# Shaping a nanobody against a helical Lacal_2735 family protein

The starting design is a nanobody that rests against the helices of a Lacal_2735 family protein from Psychroserpens sp., mostly through its CDR3 loop.

Target: MREITKPSVVITIDNLIKEKQLLVAQYSVLIEDAYNYMENDNELSDIFEYEATQVMHRITQLDTKLSLSLV

Starting nanobody: QVQLVESGGGSVQAGGSLRLSCAASGNTYSIQSMGWFRQAPGKEREGVAALRTGDGSTYYADSVKGRFTVSLDNAKNTVYLQMNSLKPEDTALYYCAAGLGFLYGGYISDRLMTYWGQGTQVTVSA

Computed backbone of the complex, before any changes:
Amino acid sequence: MREITKPSVVITIDNLIKEKQLLVAQYSVLIEDAYNYMENDNELSDIFEYEATQVMHRITQLDTKLSLSLV
Amino acid sequence: QVQLVESGGGSVQAGGSLRLSCAASGNTYSIQSMGWFRQAPGKEREGVAALRTGDGSTYYADSVKGRFTVSLDNAKNTVYLQMNSLKPEDTALYYCAAGLGFLYGGYISDRLMTYWGQGTQVTVSA
């Protein structure tokens, strides 16, 4: 359970947009790291790629929520 | 935005114990991991202990296994680091961090972290 100091919570379209922006930035970092380690540490590269895949899945779920909220 | 506020740092003699706390506030819905990093002067910041918020799995750096325990109180959105059997080499600025990364393979990387606290100093004297 998280602390909510205001119903800002109003878990709102603005909050979803900000969350998406963070996920997209994280995705970009992880893909670059996967690429940078591909030749030097294949296991670490695979770790970063898997993390990026999980982030992309979250982005896709959030896009669905945003589409439904904006209608 | 998530704010992280650490507390519990201080000075202690070798062999002693400290417990760090990190209270998270704000929109924590997307956080997948929380944990602790440390940086001693002149060294790179290193991961110490972290947990995956979804299933509670915990991961530790080899240098602290068996001595440190990370835990989460979901009701308070607070992560703890219990540090036992402290050694002078544990002296560092300890940061709480929270992120969107899943900690795959137990790899504790600052590249997986989005939010950082300001740090709390831990000093262990011989």

All structures and effects here come from comparing computed models, and none is measured. Numbering is sequential along each chain, not an antibody scheme.

The binder's Leu100 lies against target Leu22, Leu23 and Gln26, while the backbone of binder residues 102 to 104 hydrogen-bonds to target Glu51. Further along CDR3, Tyr107 meets target Leu44 and Arg111 pairs with target Asp33. In CDR1, Ser30 touches target Glu19. Each candidate is made from, and compared with, the incumbent, meaning the best design so far.

## The CDR3 salt bridge and CDR1

Changing arginine 111 to phenylalanine is predicted to weaken binding. Arginine makes a salt bridge with target Asp33 and a backbone hydrogen bond to Gln26, whereas the candidate cannot be placed reliably. A neutral ring cannot replace the charge pairing, which probably matters.

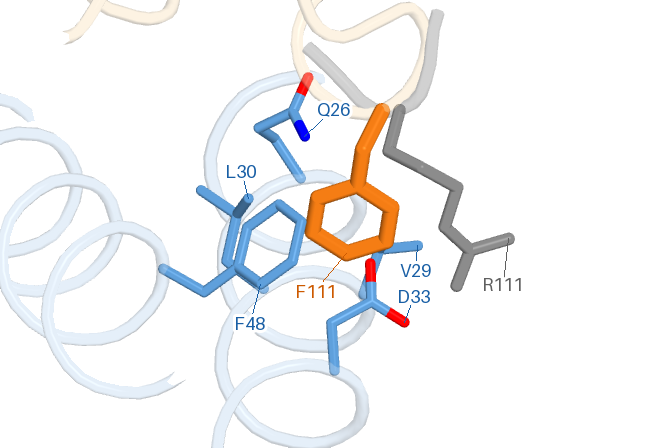
Arginine 111 (gray) to phenylalanine (orange), overlaid on the earlier pose, with target Gln26, Leu30, Asp33 and Phe48 in blue. The close-ups each come from a single predicted structure, whose polar contacts are dashed; the text counts only contacts that most of the models share.

With threonine 28 to glutamine, predicted affinity is about unchanged. Neither residue steadily touches the target, and although the binder's Arg111 gains contact with target Phe48, the incumbent stays.

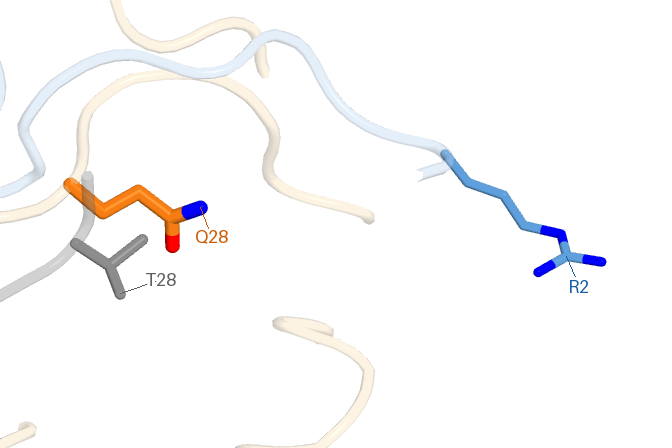
Threonine 28 to glutamine, shown with target Arg2.

## The loop around target Glu51

The predicted effect of leucine 103 to aspartate is negative. Leucine's backbone bonds to target Glu51, and with aspartate no dependable pose emerges. Repulsion between neighboring carboxylates is a likely cause.

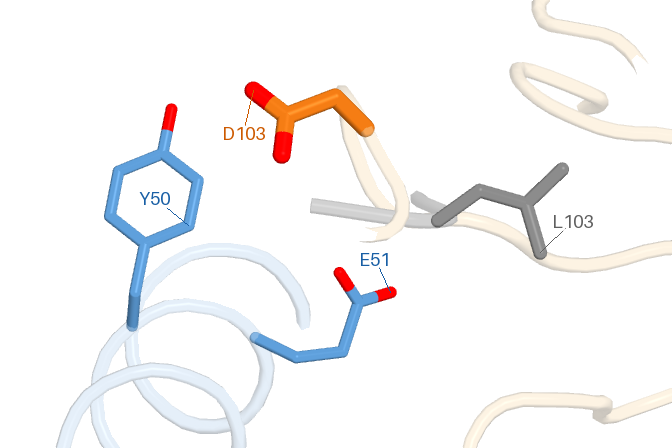
Leucine 103 to aspartate, with target Tyr50 and Glu51.

The calculation favors glycine 101 to valine, and this candidate becomes the incumbent. Glycine only grazes target Glu51, while valine rests against both Gln26 and Glu51, plausibly filling empty space. The pose shifts: binder Asn27 gains a hydrogen bond to target Asn15, and target Glu51 loses its bond to the binder's Phe102 backbone and its contact with Leu112.

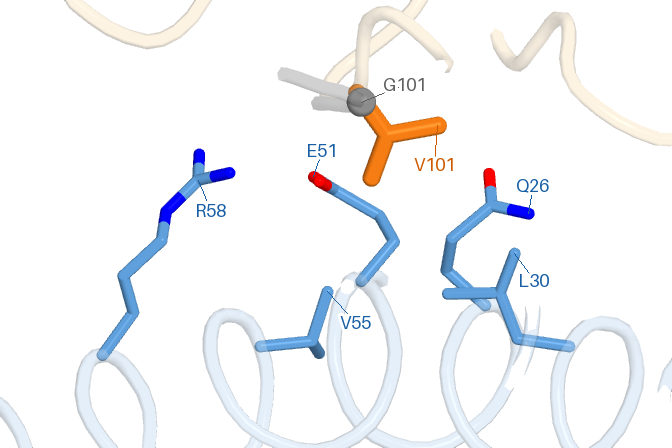
Glycine 101 to valine, among target Gln26, Leu30, Glu51 and Val55.

## The nonpolar side chains of CDR3

Predicted affinity falls sharply when leucine 100 to glycine is combined with tyrosine 107 to arginine. In the incumbent, Leu100 sits on target Leu22 and Leu23, its backbone bonded to Arg58. Tyr107 hydrogen-bonds to target Tyr37 and covers Leu44 and Phe48. The candidate has no trustworthy placement, perhaps because both greasy patches lose their partners, but the blame cannot be divided.

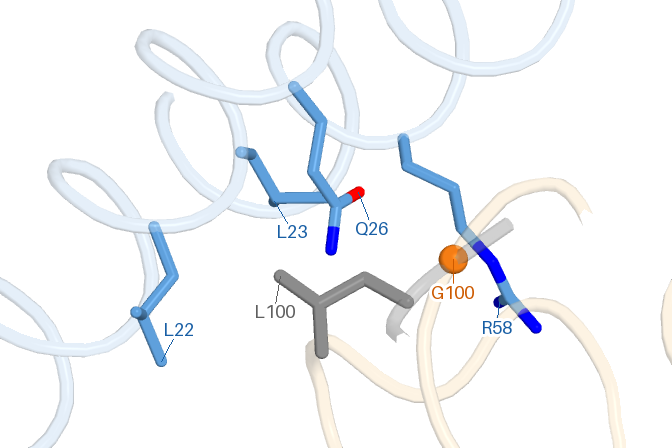
Leucine 100 to glycine, with target Leu22, Leu23, Gln26 and Arg58.

Pairing valine 101 to leucine with tyrosine 104 to valine is disfavored by the calculation. Val101 contacts target Gln26 and Glu51, and Tyr104 only brushes Ile47; after the substitutions the pose is uncertain. Leucine may crowd the site, or valine at 104 may alter the loop.

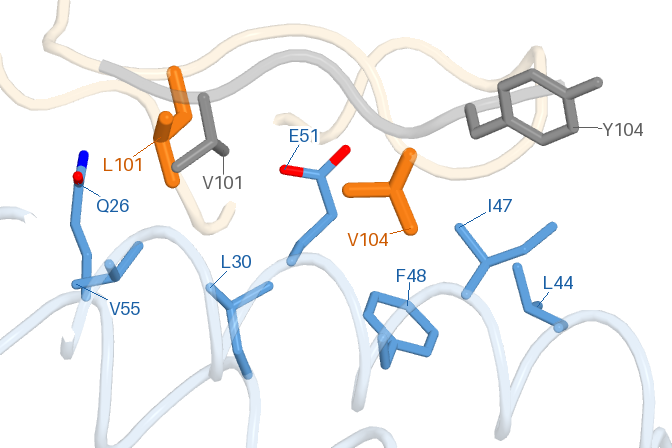
Valine 101 to leucine and tyrosine 104 to valine, with target Gln26, Ile47, Phe48 and Glu51.

Together, leucine 100 to arginine and tyrosine 107 to glutamate have a strongly negative predicted effect. The old contacts with target Leu22, Leu23, Leu44 and Phe48 give way to an unresolved pose. Charges are costly to bury against nonpolar surfaces, which could apply at either position.

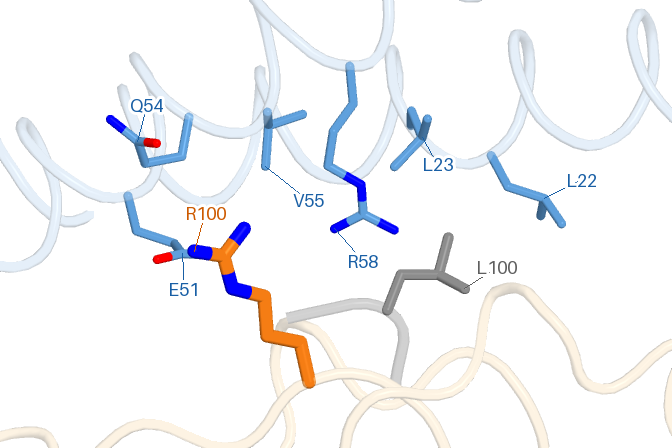
Leucine 100 to arginine, overlaid on the earlier pose, with target Leu22, Leu23, Glu51 and Arg58.

On its own, leucine 100 to glutamine lowers predicted affinity. Leucine's seat on target Leu22 and Leu23 is not replaced by any convincing arrangement. Glutamine is similar in size but polar, suggesting that this position needs hydrophobic character.

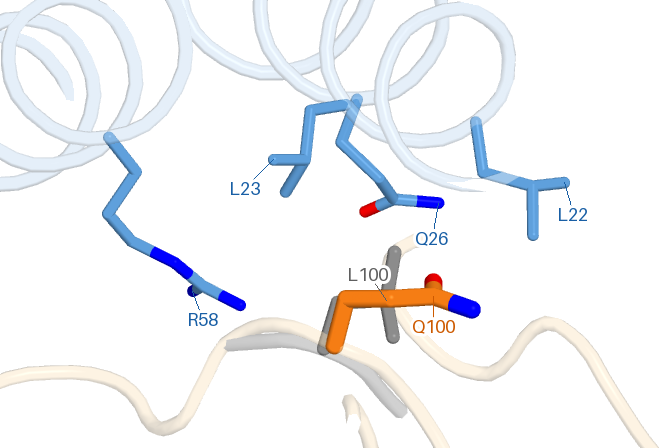
Leucine 100 to glutamine, beside target Leu22, Leu23, Gln26 and Arg58.

Taking leucine 103 to methionine is predicted to weaken binding. In the incumbent's pose, leucine nestles against target Ile47, Phe48 and Glu51. Methionine offers only a backbone hydrogen bond to Glu51, and binder Asn27 loses its bond to target Asn15. Alongside the aspartate result, this suggests that leucine's branched shape matters as well as its hydrophobicity.

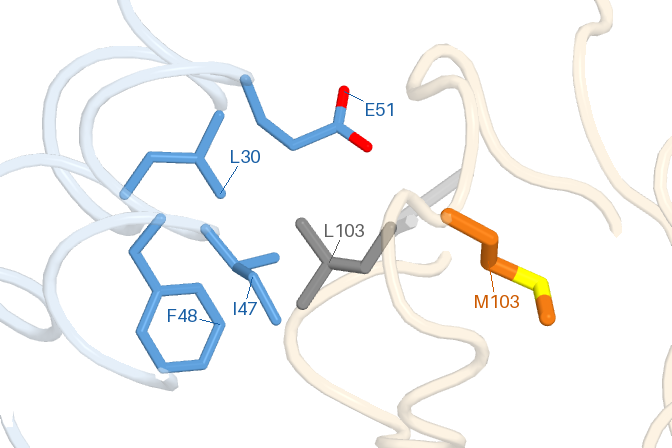
Leucine 103 to methionine, with target Leu30, Ile47, Phe48 and Glu51.

## Along target Ile47 and Tyr50

Predicted affinity rises with glycine 105 to arginine, which is carried forward. Glycine has no lasting contact, but arginine lies against target Ile47. Its neighbors also engage: Phe102 meets target Tyr50 and regains its backbone bond to Glu51, and Tyr104 settles onto Ile47. The long side chain supplies packing surface, and its charge may suit this acidic stretch of the target, although no salt bridge appears.

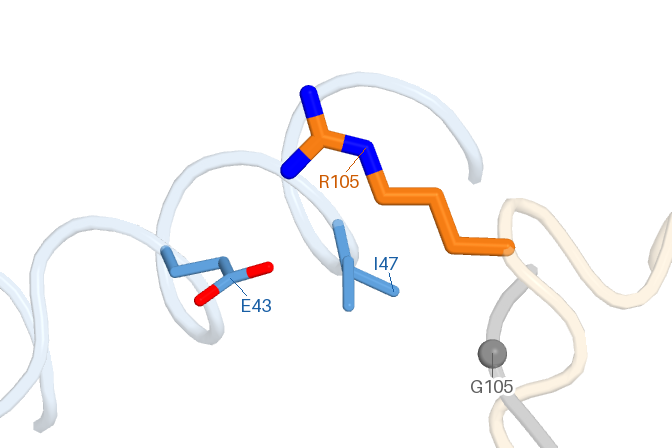
Glycine 105 to arginine, with target Glu43 and Ile47.

The calculation disfavors tyrosine 104 to tryptophan. Both rings contact target Ile47 and Tyr50, and both backbones bond to Glu51. Tryptophan, however, gives up packing against Glu51, and binder Arg111 loses packing against target Asp33. The larger ring may sit less comfortably here.

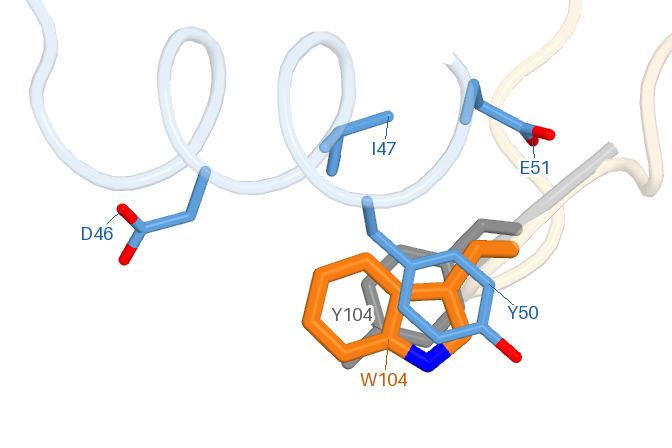
Tyrosine 104 to tryptophan, with target Asp46, Ile47, Tyr50 and Glu51.

## CDR3 across target Gln26 and Ile47

Combining phenylalanine 102 to threonine with leucine 112 to glycine is predicted to strengthen binding, and both enter the incumbent. Phe102 contacts target Tyr50 and bonds through its backbone to Glu51, whereas threonine merely skims Tyr50. Position 112 trades contact with target Phe48 for a backbone hydrogen bond to Gln26.

The nanobody also moves, bringing Leu100 onto target Glu19 and Val101 onto target Gln54 and Val55. Meanwhile, binder Tyr29 and Ser30 leave Glu19, and binder Gln32 leaves Arg58. Less bulk may let the loop seat differently, though this candidate cannot credit either substitution alone.

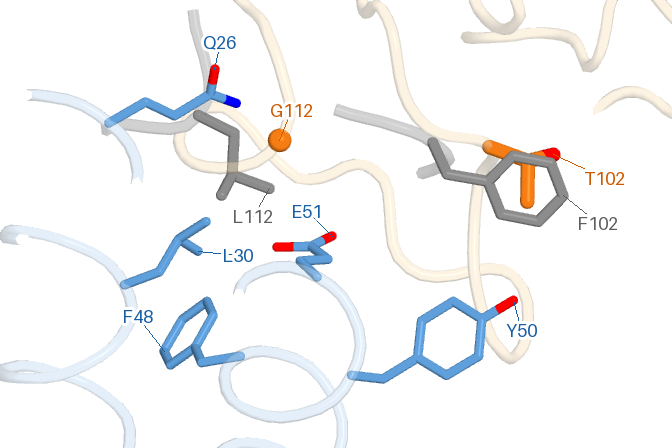
Leucine 112 to glycine and phenylalanine 102 to threonine, with target Gln26, Phe48, Tyr50 and Glu51.

For arginine 105 to aspartate, the predicted effect is negative. Arginine now lightly touches target Glu43, Asp46 and Ile47, while aspartate holds no steady contact, plausibly because those acids repel it. New backbone hydrogen bonds, from binder Gln1 to target Glu19 and binder Thr102 to target Gln54, do not compensate.

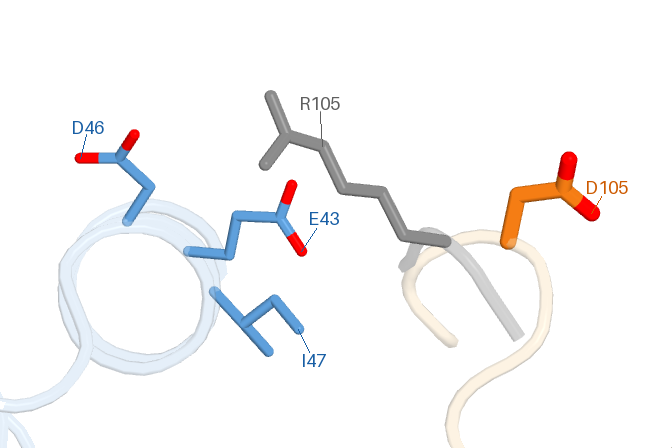
Arginine 105 to aspartate, near target Glu43, Asp46 and Ile47.

Changing tyrosine 107 to histidine makes predicted affinity fall steeply. Tyrosine lies across target Leu44 and Ile47, and the histidine candidate finds no reliable pose. A smaller, more polar ring probably covers this patch poorly, consistent with the paired substitutions that put charges here.

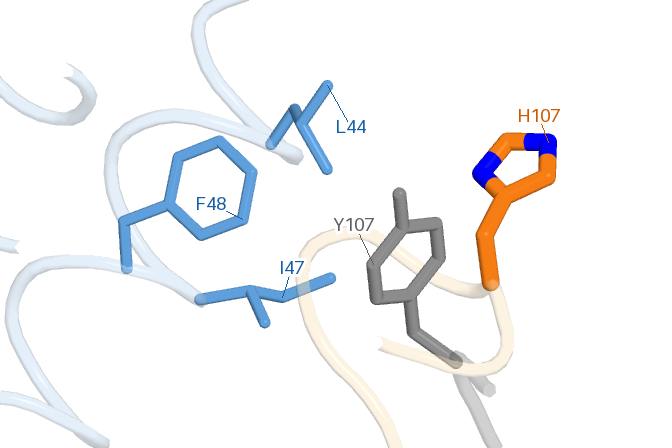
Tyrosine 107 to histidine, overlaid on the earlier pose, with target Leu44, Ile47 and Phe48.

Glycine 112 to phenylalanine is predicted to weaken binding. The ring reaches target Leu30, Ile47, Phe48 and Glu51, but the backbone bond to Gln26 disappears. Binder Ser30 and Gln32 recover their earlier contacts, Leu100 moves from target Glu19 to Leu22, and Val101 leaves target Gln54 and Val55. Bulk here seems to undo the new seating, so more local contact need not mean a better design.

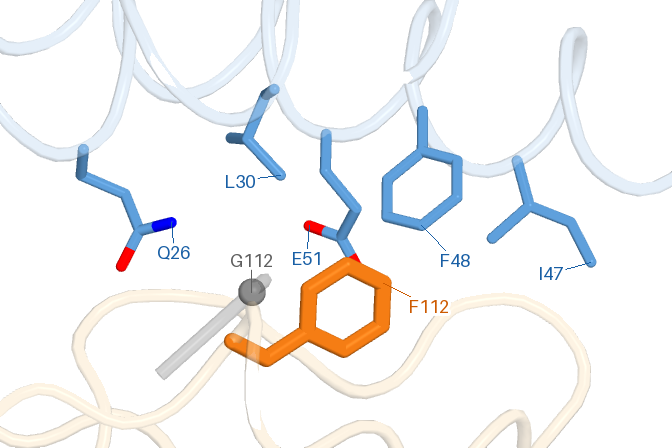
Glycine 112 to phenylalanine, among target Gln26, Leu30, Ile47, Phe48 and Glu51.

## CDR1 and the flanks of CDR3

Serine 30 to asparagine, together with threonine 102 to serine, has an essentially neutral predicted effect, so the incumbent remains. Position 30 exchanges a backbone hydrogen bond to target Arg58 for packing against it, and position 102 still only grazes target Tyr50.

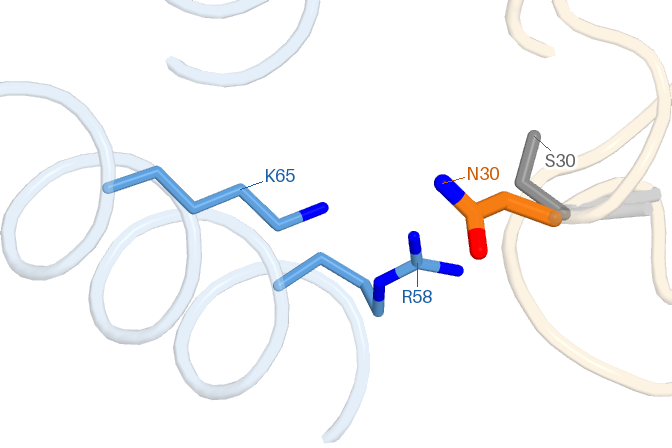
Serine 30 to asparagine, with target Arg58 and Lys65.

The calculation strongly disfavors methionine 113 to tyrosine. Both residues make only glancing contact with target Gln26, so the contacts do not explain the loss.

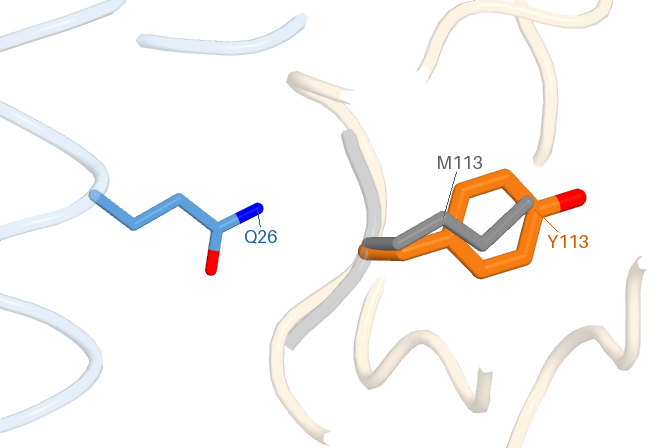
Methionine 113 to tyrosine, with target Gln26.

## The interface as a whole

The best design carries glycine 101 to valine, phenylalanine 102 to threonine, glycine 105 to arginine and leucine 112 to glycine. The calculation favors it over the start by a large margin, with moderate confidence in its modelled interface.

Final nanobody: QVQLVESGGGSVQAGGSLRLSCAASGNTYSIQSMGWFRQAPGKEREGVAALRTGDGSTYYADSVKGRFTVSLDNAKNTVYLQMNSLKPEDTALYYCAAGLVTLYRGYISDRGMTYWGQGTQVTVSA

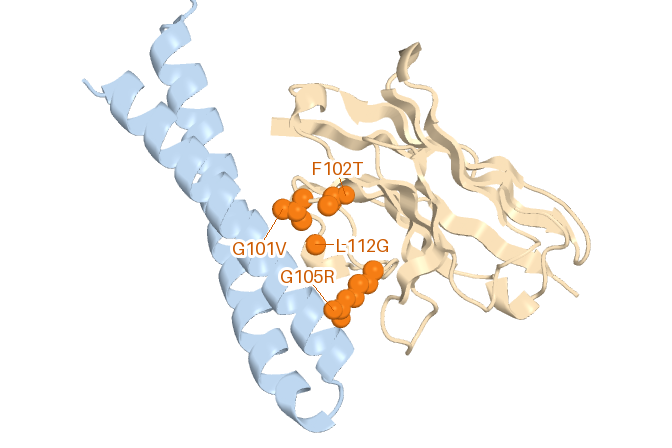
The final complex, with the target pale blue, the binder pale orange and side chains that differ from the start as orange spheres.

The predictions favor a CDR3 that covers the target's nonpolar patches: leucine at 100 against target Leu23 and Glu19, valine at 101 against Gln54 and Val55, and tyrosines at 104 and 107 over Tyr50, Ile47 and Leu44. They also favor keeping leucine at 103, with arginine at 111 to pair with target Asp33 and at 105 near target Glu43 and Asp46. Small residues at 102 and 112 do well together, with glycine's backbone reaching target Gln26. Binder Ser30, Ser109, Thr114 and Tyr115 add hydrogen bonds to target Arg58, Glu51, Gln26 and Glu19, respectively.

The same predictions argue against acids at binder positions 103 and 105, polar or charged replacements at 100 and 107, tryptophan at 104, and aromatic rings at 111, 112 and 113.